Student: The target is a toprim domain-containing protein from Enterobacteriaceae, possibly just one domain of it: MHKGVFTDKEGQKTFIPAYDVQGKQWTMQYINEDGTKRFAKNARKEGCFHVVGGLDALKESPVLIVAEGYATAGSITEATNMPTVAAFDSGNLEPVAKALKEAYPDKPIIIAGDDDILSHAK

The starting antibody Fv is: VH: QVQLVESGGGVVQPGRSLRLSCAASGFTLSDYKMHWVRQAPGKGLEWVAIILFDDDNKYYADSVKGRFTISRDNSKNTLHLQMNSLRAEDTAIYYCARLEFNYYFSSDDNDNNVWGQGTTVTVSS VL: QSVLTQPPSVSEAPRQRVTISCSGSSSNIGVTDVNWYQQFPGKAPKLLIYYDSYRLSGVSDRFSGSKSGTSASLAISGLQSEDEAYYYCAAQDTSWISAVFGGGTKLTVL

Where do they meet?

Tutor: The VH loops cover the target's G23 to M28 stretch and reach D8, F15, Y19, A40 and L55, while VL meets K3, G4 and F6. Numbering is sequential along each chain, and residues without VH or VL belong to the target. Every structure and binding effect here is computed, not measured.

Student: VH Y59 hydrogen-bonds to D8 and rests against it, and VH Y103 makes a backbone hydrogen bond to K3. Briefly, what does VH Y59S/Y103H do to binding?

Tutor: It is predicted to impair it severely. No reliable pose emerges, so there are no new contacts to read. Serine may be too short to reach D8, but either mutation could be responsible.

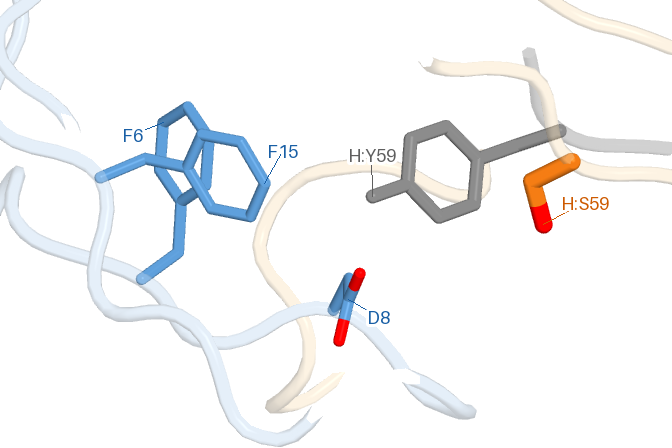
VH Y59S beside target F6, D8 and F15, with the old side chain gray, the new one orange and target residues blue. In every panel, a dashed line is a polar contact in that particular model; the description keeps to bonds found in a majority of the models.

Student: VH F105 lies against G23, F49 and L55, and VL D33 forms a salt bridge with K3. How does VH F105D/VL D33N rank against the template, our best design so far?

Tutor: Far below it in predicted binding. VH D105 makes a backbone hydrogen bond with Q22, VL N33 only grazes K3, and the backbone bonds from VH D31 and VH Y103 disappear. Giving up both a salt bridge and hydrophobic packing plausibly costs too much.

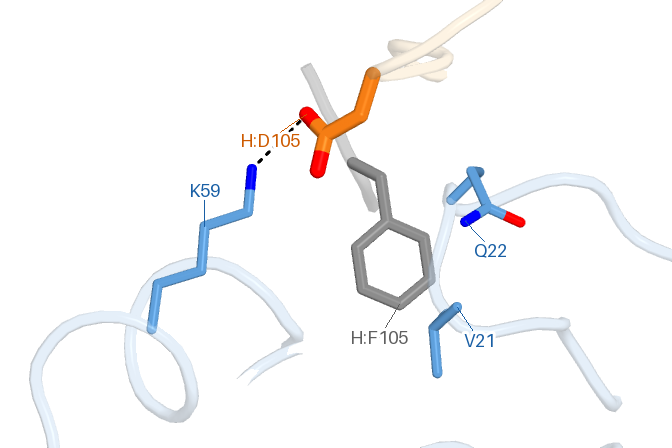
VH F105D near target V21, Q22 and K59, with the old binder overlaid on the new pose.

Student: Suppose that same phenylalanine changes alone, as VH F105R. What happens?

Tutor: Binding would likely improve, and this variant becomes the template. The arginine ends up near K59, a like charge, so its contacts don't explain the gain.

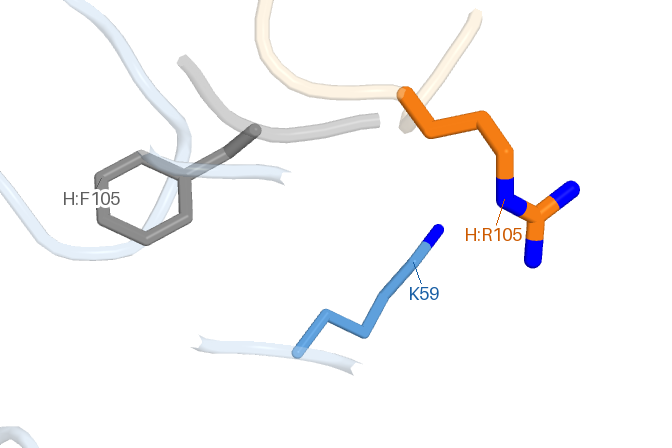
VH F105R near target K59, with the old binder overlaid on the new pose.

Student: VH F53 sits against Q25, W26, T27 and M28. What is the effect of VH F53Y?

Tutor: A large predicted loss. The tyrosine trades Q25 for A40 and A43, while VH D31 loses K24 and W26, and VH L52 loses M28. The added hydroxyl may shift the ring enough to unsettle its neighbors.

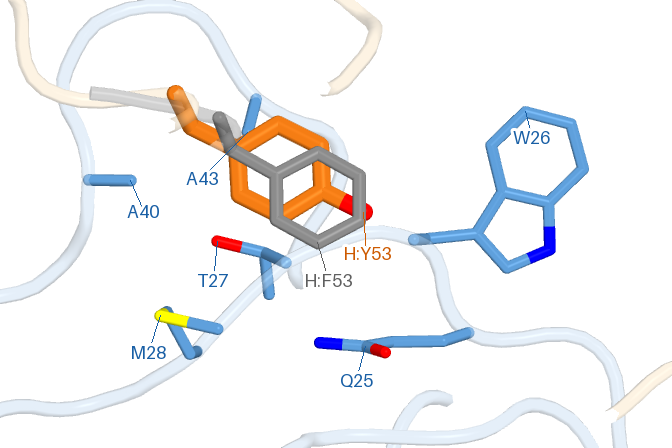
VH F53Y among target Q25 to M28, A40 and A43.

Student: In this template, VH Y104 leans on L55. Where does VH Y104R stand?

Tutor: Below the template, by prediction. The arginine keeps L55 and gains a salt bridge with D56, but comes close to K59. Hydrogen bonds from VH D31 to K24 and VH N102 to Y19 vanish. One new charge pair apparently cannot make up for those changes.

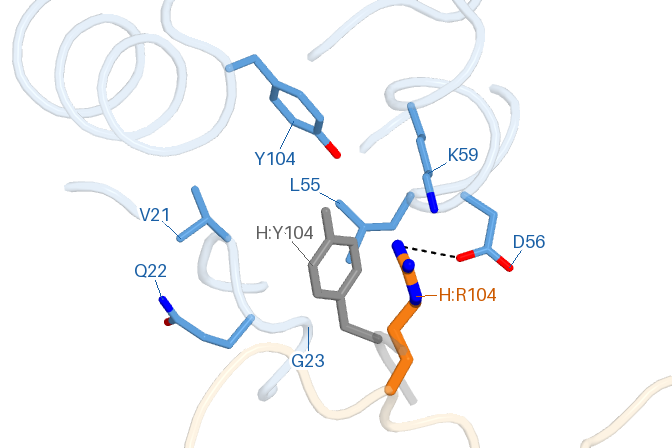
VH Y104R near target Q22, L55, D56 and K59.

Student: VH D31 makes a backbone hydrogen bond to K24 and touches W26, while VL W96 covers K3, G4 and F6. Suppose we introduce VH D31P/VL W96Y?

Tutor: Binding would probably weaken sharply, and no dependable pose is found. Proline constrains the backbone and tyrosine offers less surface than tryptophan, but their effects cannot be separated.

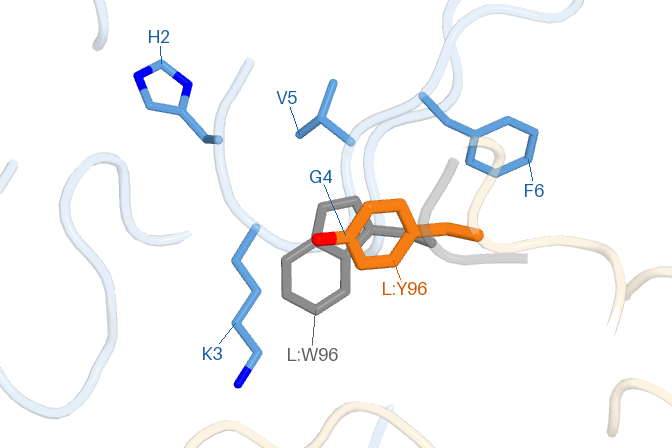
VL W96Y beside target K3, G4 and F6.

Student: VH D54 hydrogen-bonds to Y30 and touches A40. What does VH D54G do?

Tutor: It greatly impairs predicted binding, again leaving the pose uncertain. Glycine removes the side chain and adds flexibility, so the loop may lose both a contact and its shape.

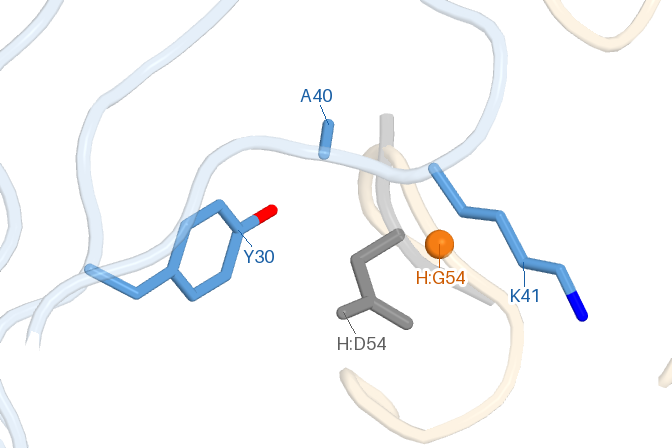
VH D54G near target Y30, A40 and K41.

Student: VH Y32 rests on K24, and VL Y51 touches and hydrogen-bonds to D56. How does VH Y32M/VL Y51M compare?

Tutor: It ranks below the template in computed binding. VH M32 finds no lasting contact, and VL M51 merely brushes K3 and D56. The contacts with K24 by VH D31, M28 by VH L52 and Y19 by VH N102 also go. Flexible methionines may support these loops less well than rings.

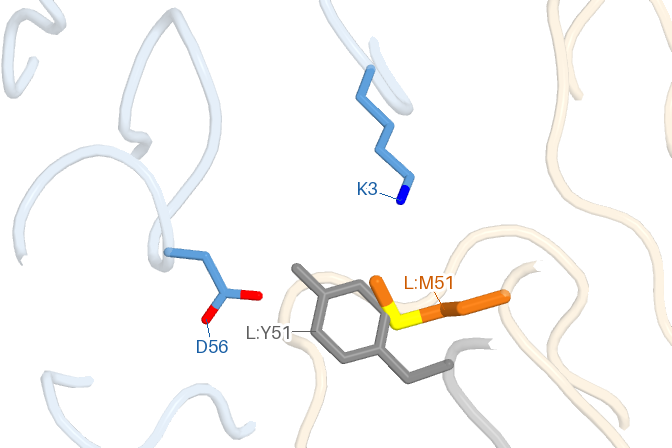
VL Y51M near target K3 and D56.

Student: VL S95 hardly reaches F6. Suppose we change it along with the phenylalanine on Q25 to M28, as VH F53Y/VL S95H?

Tutor: Binding would probably weaken. The tyrosine now hydrogen-bonds to Q25, the histidine skims T7, D8 and K9, and VH D62 gains a salt bridge with K9. Yet VH D31 again loses its bond to K24, and VH L52 loses M28. The drop is smaller than with VH F53Y alone, so the histidine may compensate in part.

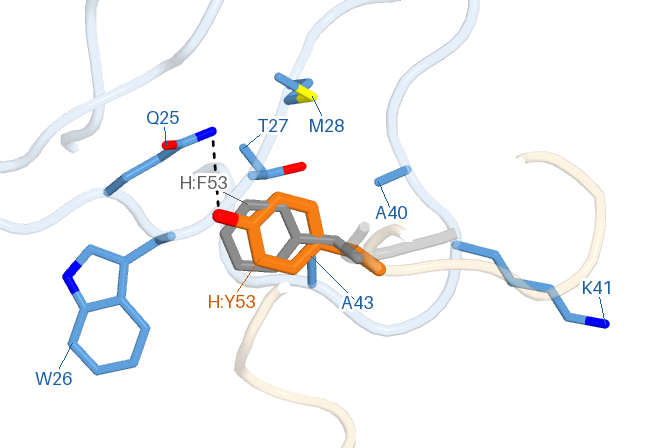
VH F53Y among target Q25 to M28, A40, K41 and A43.

Student: VH D109 has no persistent target contact, and VL Y51 has its hydrogen bond to D56. What does VH D109P/VL Y51F do?

Tutor: It improves predicted binding, and both mutations join VH F105R in the template. The proline makes no lasting contact, and the phenylalanine only grazes K3 and D56. VH N102 loses its bond to Y19, but VH Y104 gains packing on K3, G54 and D56. Proline may shape CDR-H3 favorably, or removing the hydroxyl may make room; neither mutation is tested alone.

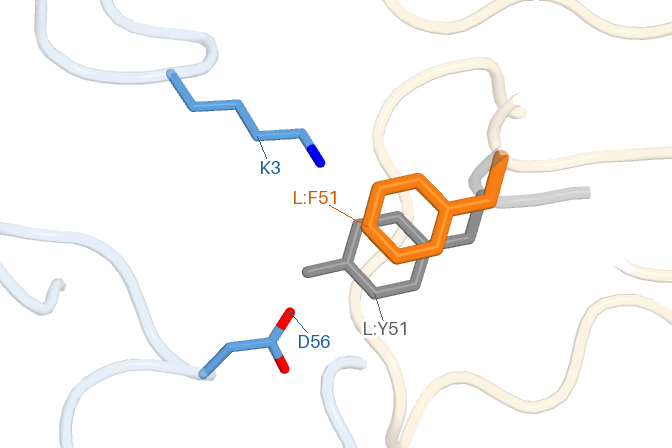
VL Y51F near target K3 and D56.

Student: VH Y104 now contacts K3, Y19, G54, L55 and D56. How does VH Y104R rank in this setting?

Tutor: Far below the template in predicted binding. The arginine just brushes Q22. VH N102 and VH Y103 lose their hold on K3, and VH R105 loses a backbone hydrogen bond to D56. The penalty is larger than before, perhaps because the tyrosine now does more.

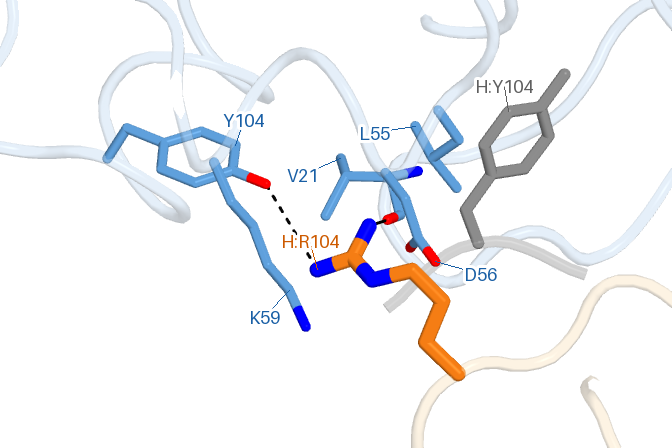
VH Y104R near target V21, L55, D56 and K59, with the old binder overlaid on the new pose.

Student: VH N57 hydrogen-bonds to K13 and lies on F15, while VH E100 scarcely meets Q25. Suppose we make VH N57M/E100L?

Tutor: Binding would probably fall a long way. The methionine touches F15 and Y30 without the K13 bond, and the leucine has no stable contact. VH N102 loses K3, and VH Y104 and VH R105 stop packing on D56. Extra hydrophobicity seems a poor trade for these polar residues, though either could dominate.

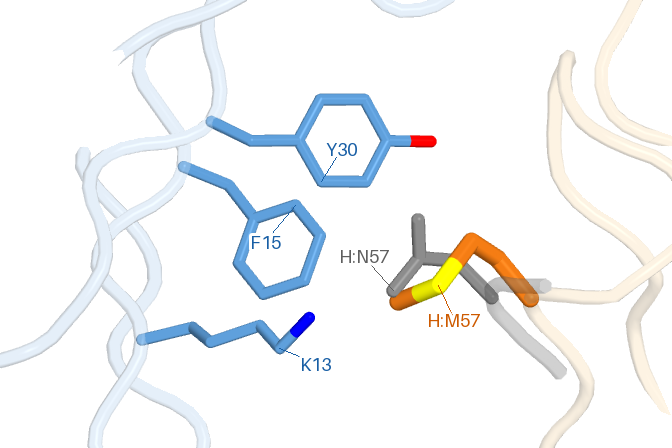
VH N57M near target K13, F15 and Y30.

Student: VH Y104 has that broad patch from K3 to D56, and VL W96 now lies on K3 and G4. What about VH Y104S/VL W96F?

Tutor: It is expected to impair binding heavily. The phenylalanine keeps K3 and G4 and adds F6, but the serine only skims Q22 and G23. The same neighboring contacts with K3 and D56 disappear as with the last VH Y104R variant. That points toward the missing tyrosine without clearing the VL mutation.

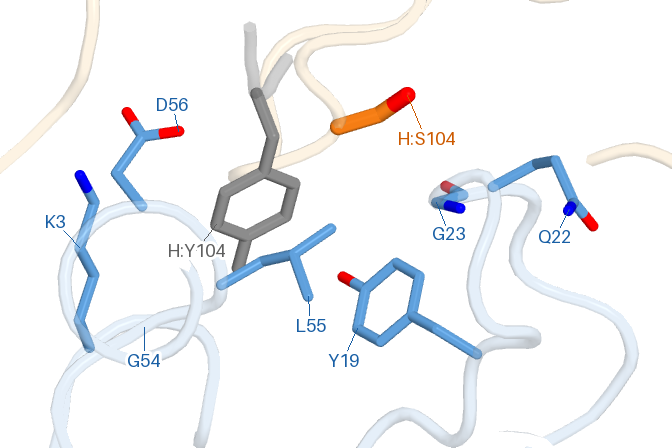
VH Y104S near target K3, Y19, Q22, G23 and G54 to D56.

Student: VH D31 still has its backbone bond to K24 and its contact with W26. Where does VH D31N rank?

Tutor: Below the template, as modelled. The asparagine makes only glancing contact with Q25, W26 and N42, and the K24 bond is gone. Even though that bond uses the backbone, the aspartate's charge may help position the loop.

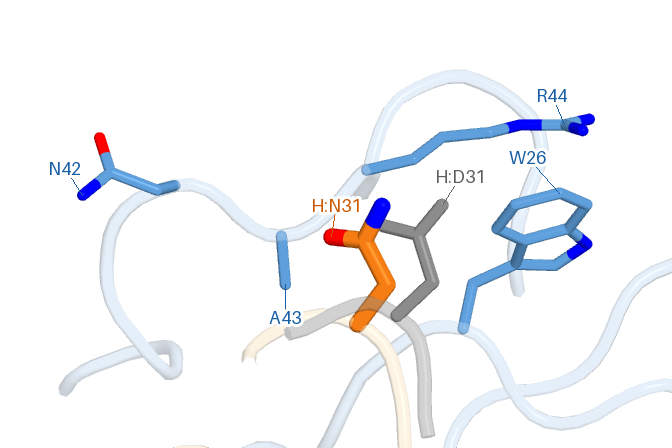
VH D31N near target W26, N42, A43 and R44.

Student: VH R105 touches D56 and makes a backbone bond to it, and VL W96 covers K3 and G4. Suppose we introduce VH R105Y/VL W96R?

Tutor: Binding would probably weaken greatly. The pose shifts, with the tyrosine on L55 and K59 and the new arginine barely reaching F6 and T7. VH N102 and VH Y104 both lose K3. A positive charge near K3 may be unwelcome, but the change at VH 105 could matter too.

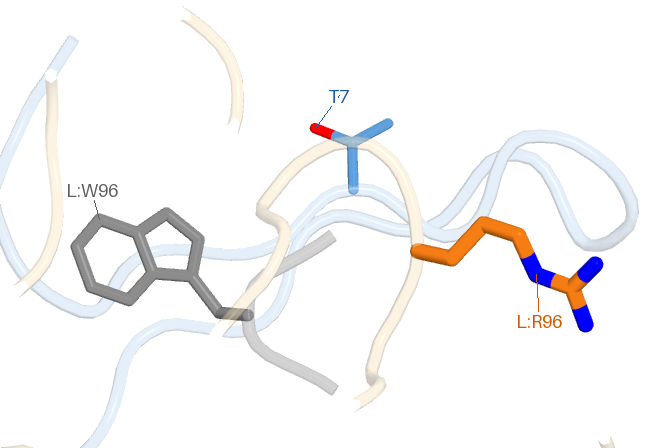
VL W96R near target T7, with the old binder overlaid on the new pose.

Student: Which design is best overall?

Tutor: The one carrying VH F105R/D109P and VL Y51F. Its predicted binding is far better than the start's, with moderate confidence in the interface. Its sequence is: VH: QVQLVESGGGVVQPGRSLRLSCAASGFTLSDYKMHWVRQAPGKGLEWVAIILFDDDNKYYADSVKGRFTISRDNSKNTLHLQMNSLRAEDTAIYYCARLEFNYYRSSDPNDNNVWGQGTTVTVSS VL: QSVLTQPPSVSEAPRQRVTISCSGSSSNIGVTDVNWYQQFPGKAPKLLIYFDSYRLSGVSDRFSGSKSGTSASLAISGLQSEDEAYYYCAAQDTSWISAVFGGGTKLTVL

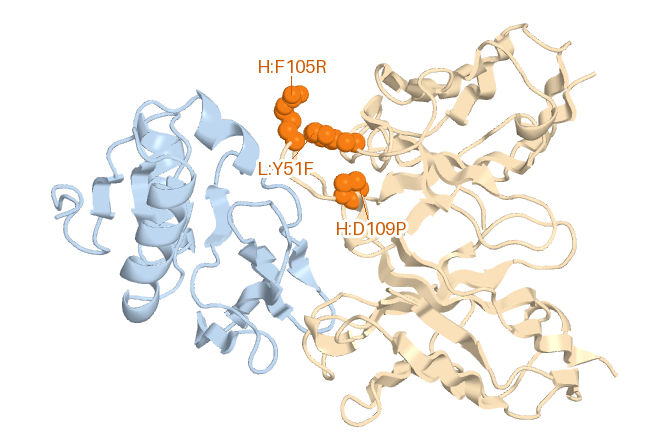
The final complex, with the target pale blue, the binder pale orange and side chains that differ from the start as orange spheres.

Student: What does this target want from a binder?

Tutor: The predictions favor tyrosine at VH 104, spread across K3, Y19 and G54 to D56, with arginine beside it at VH 105. They favor phenylalanine at VH 53 against Q25 to T27, and aspartate at VH 31 by K24 and W26 and at VH 54 by A40. Proline at VH 109 and phenylalanine at VL 51 help as a pair.

With less certainty, because they change only in pairs, the predictions favor keeping VL D33 and VL W96 around K3, VH Y103 bonded to K3 through the backbone, VH Y32 on K24, and the hydrogen bonds from VH Y59 to D8 and VH N57 to K13. They argue against a hydroxyl on the VH 53 ring, glycine at VH 54, asparagine at VH 31, and giving up the VH 104 ring, even for a salt bridge.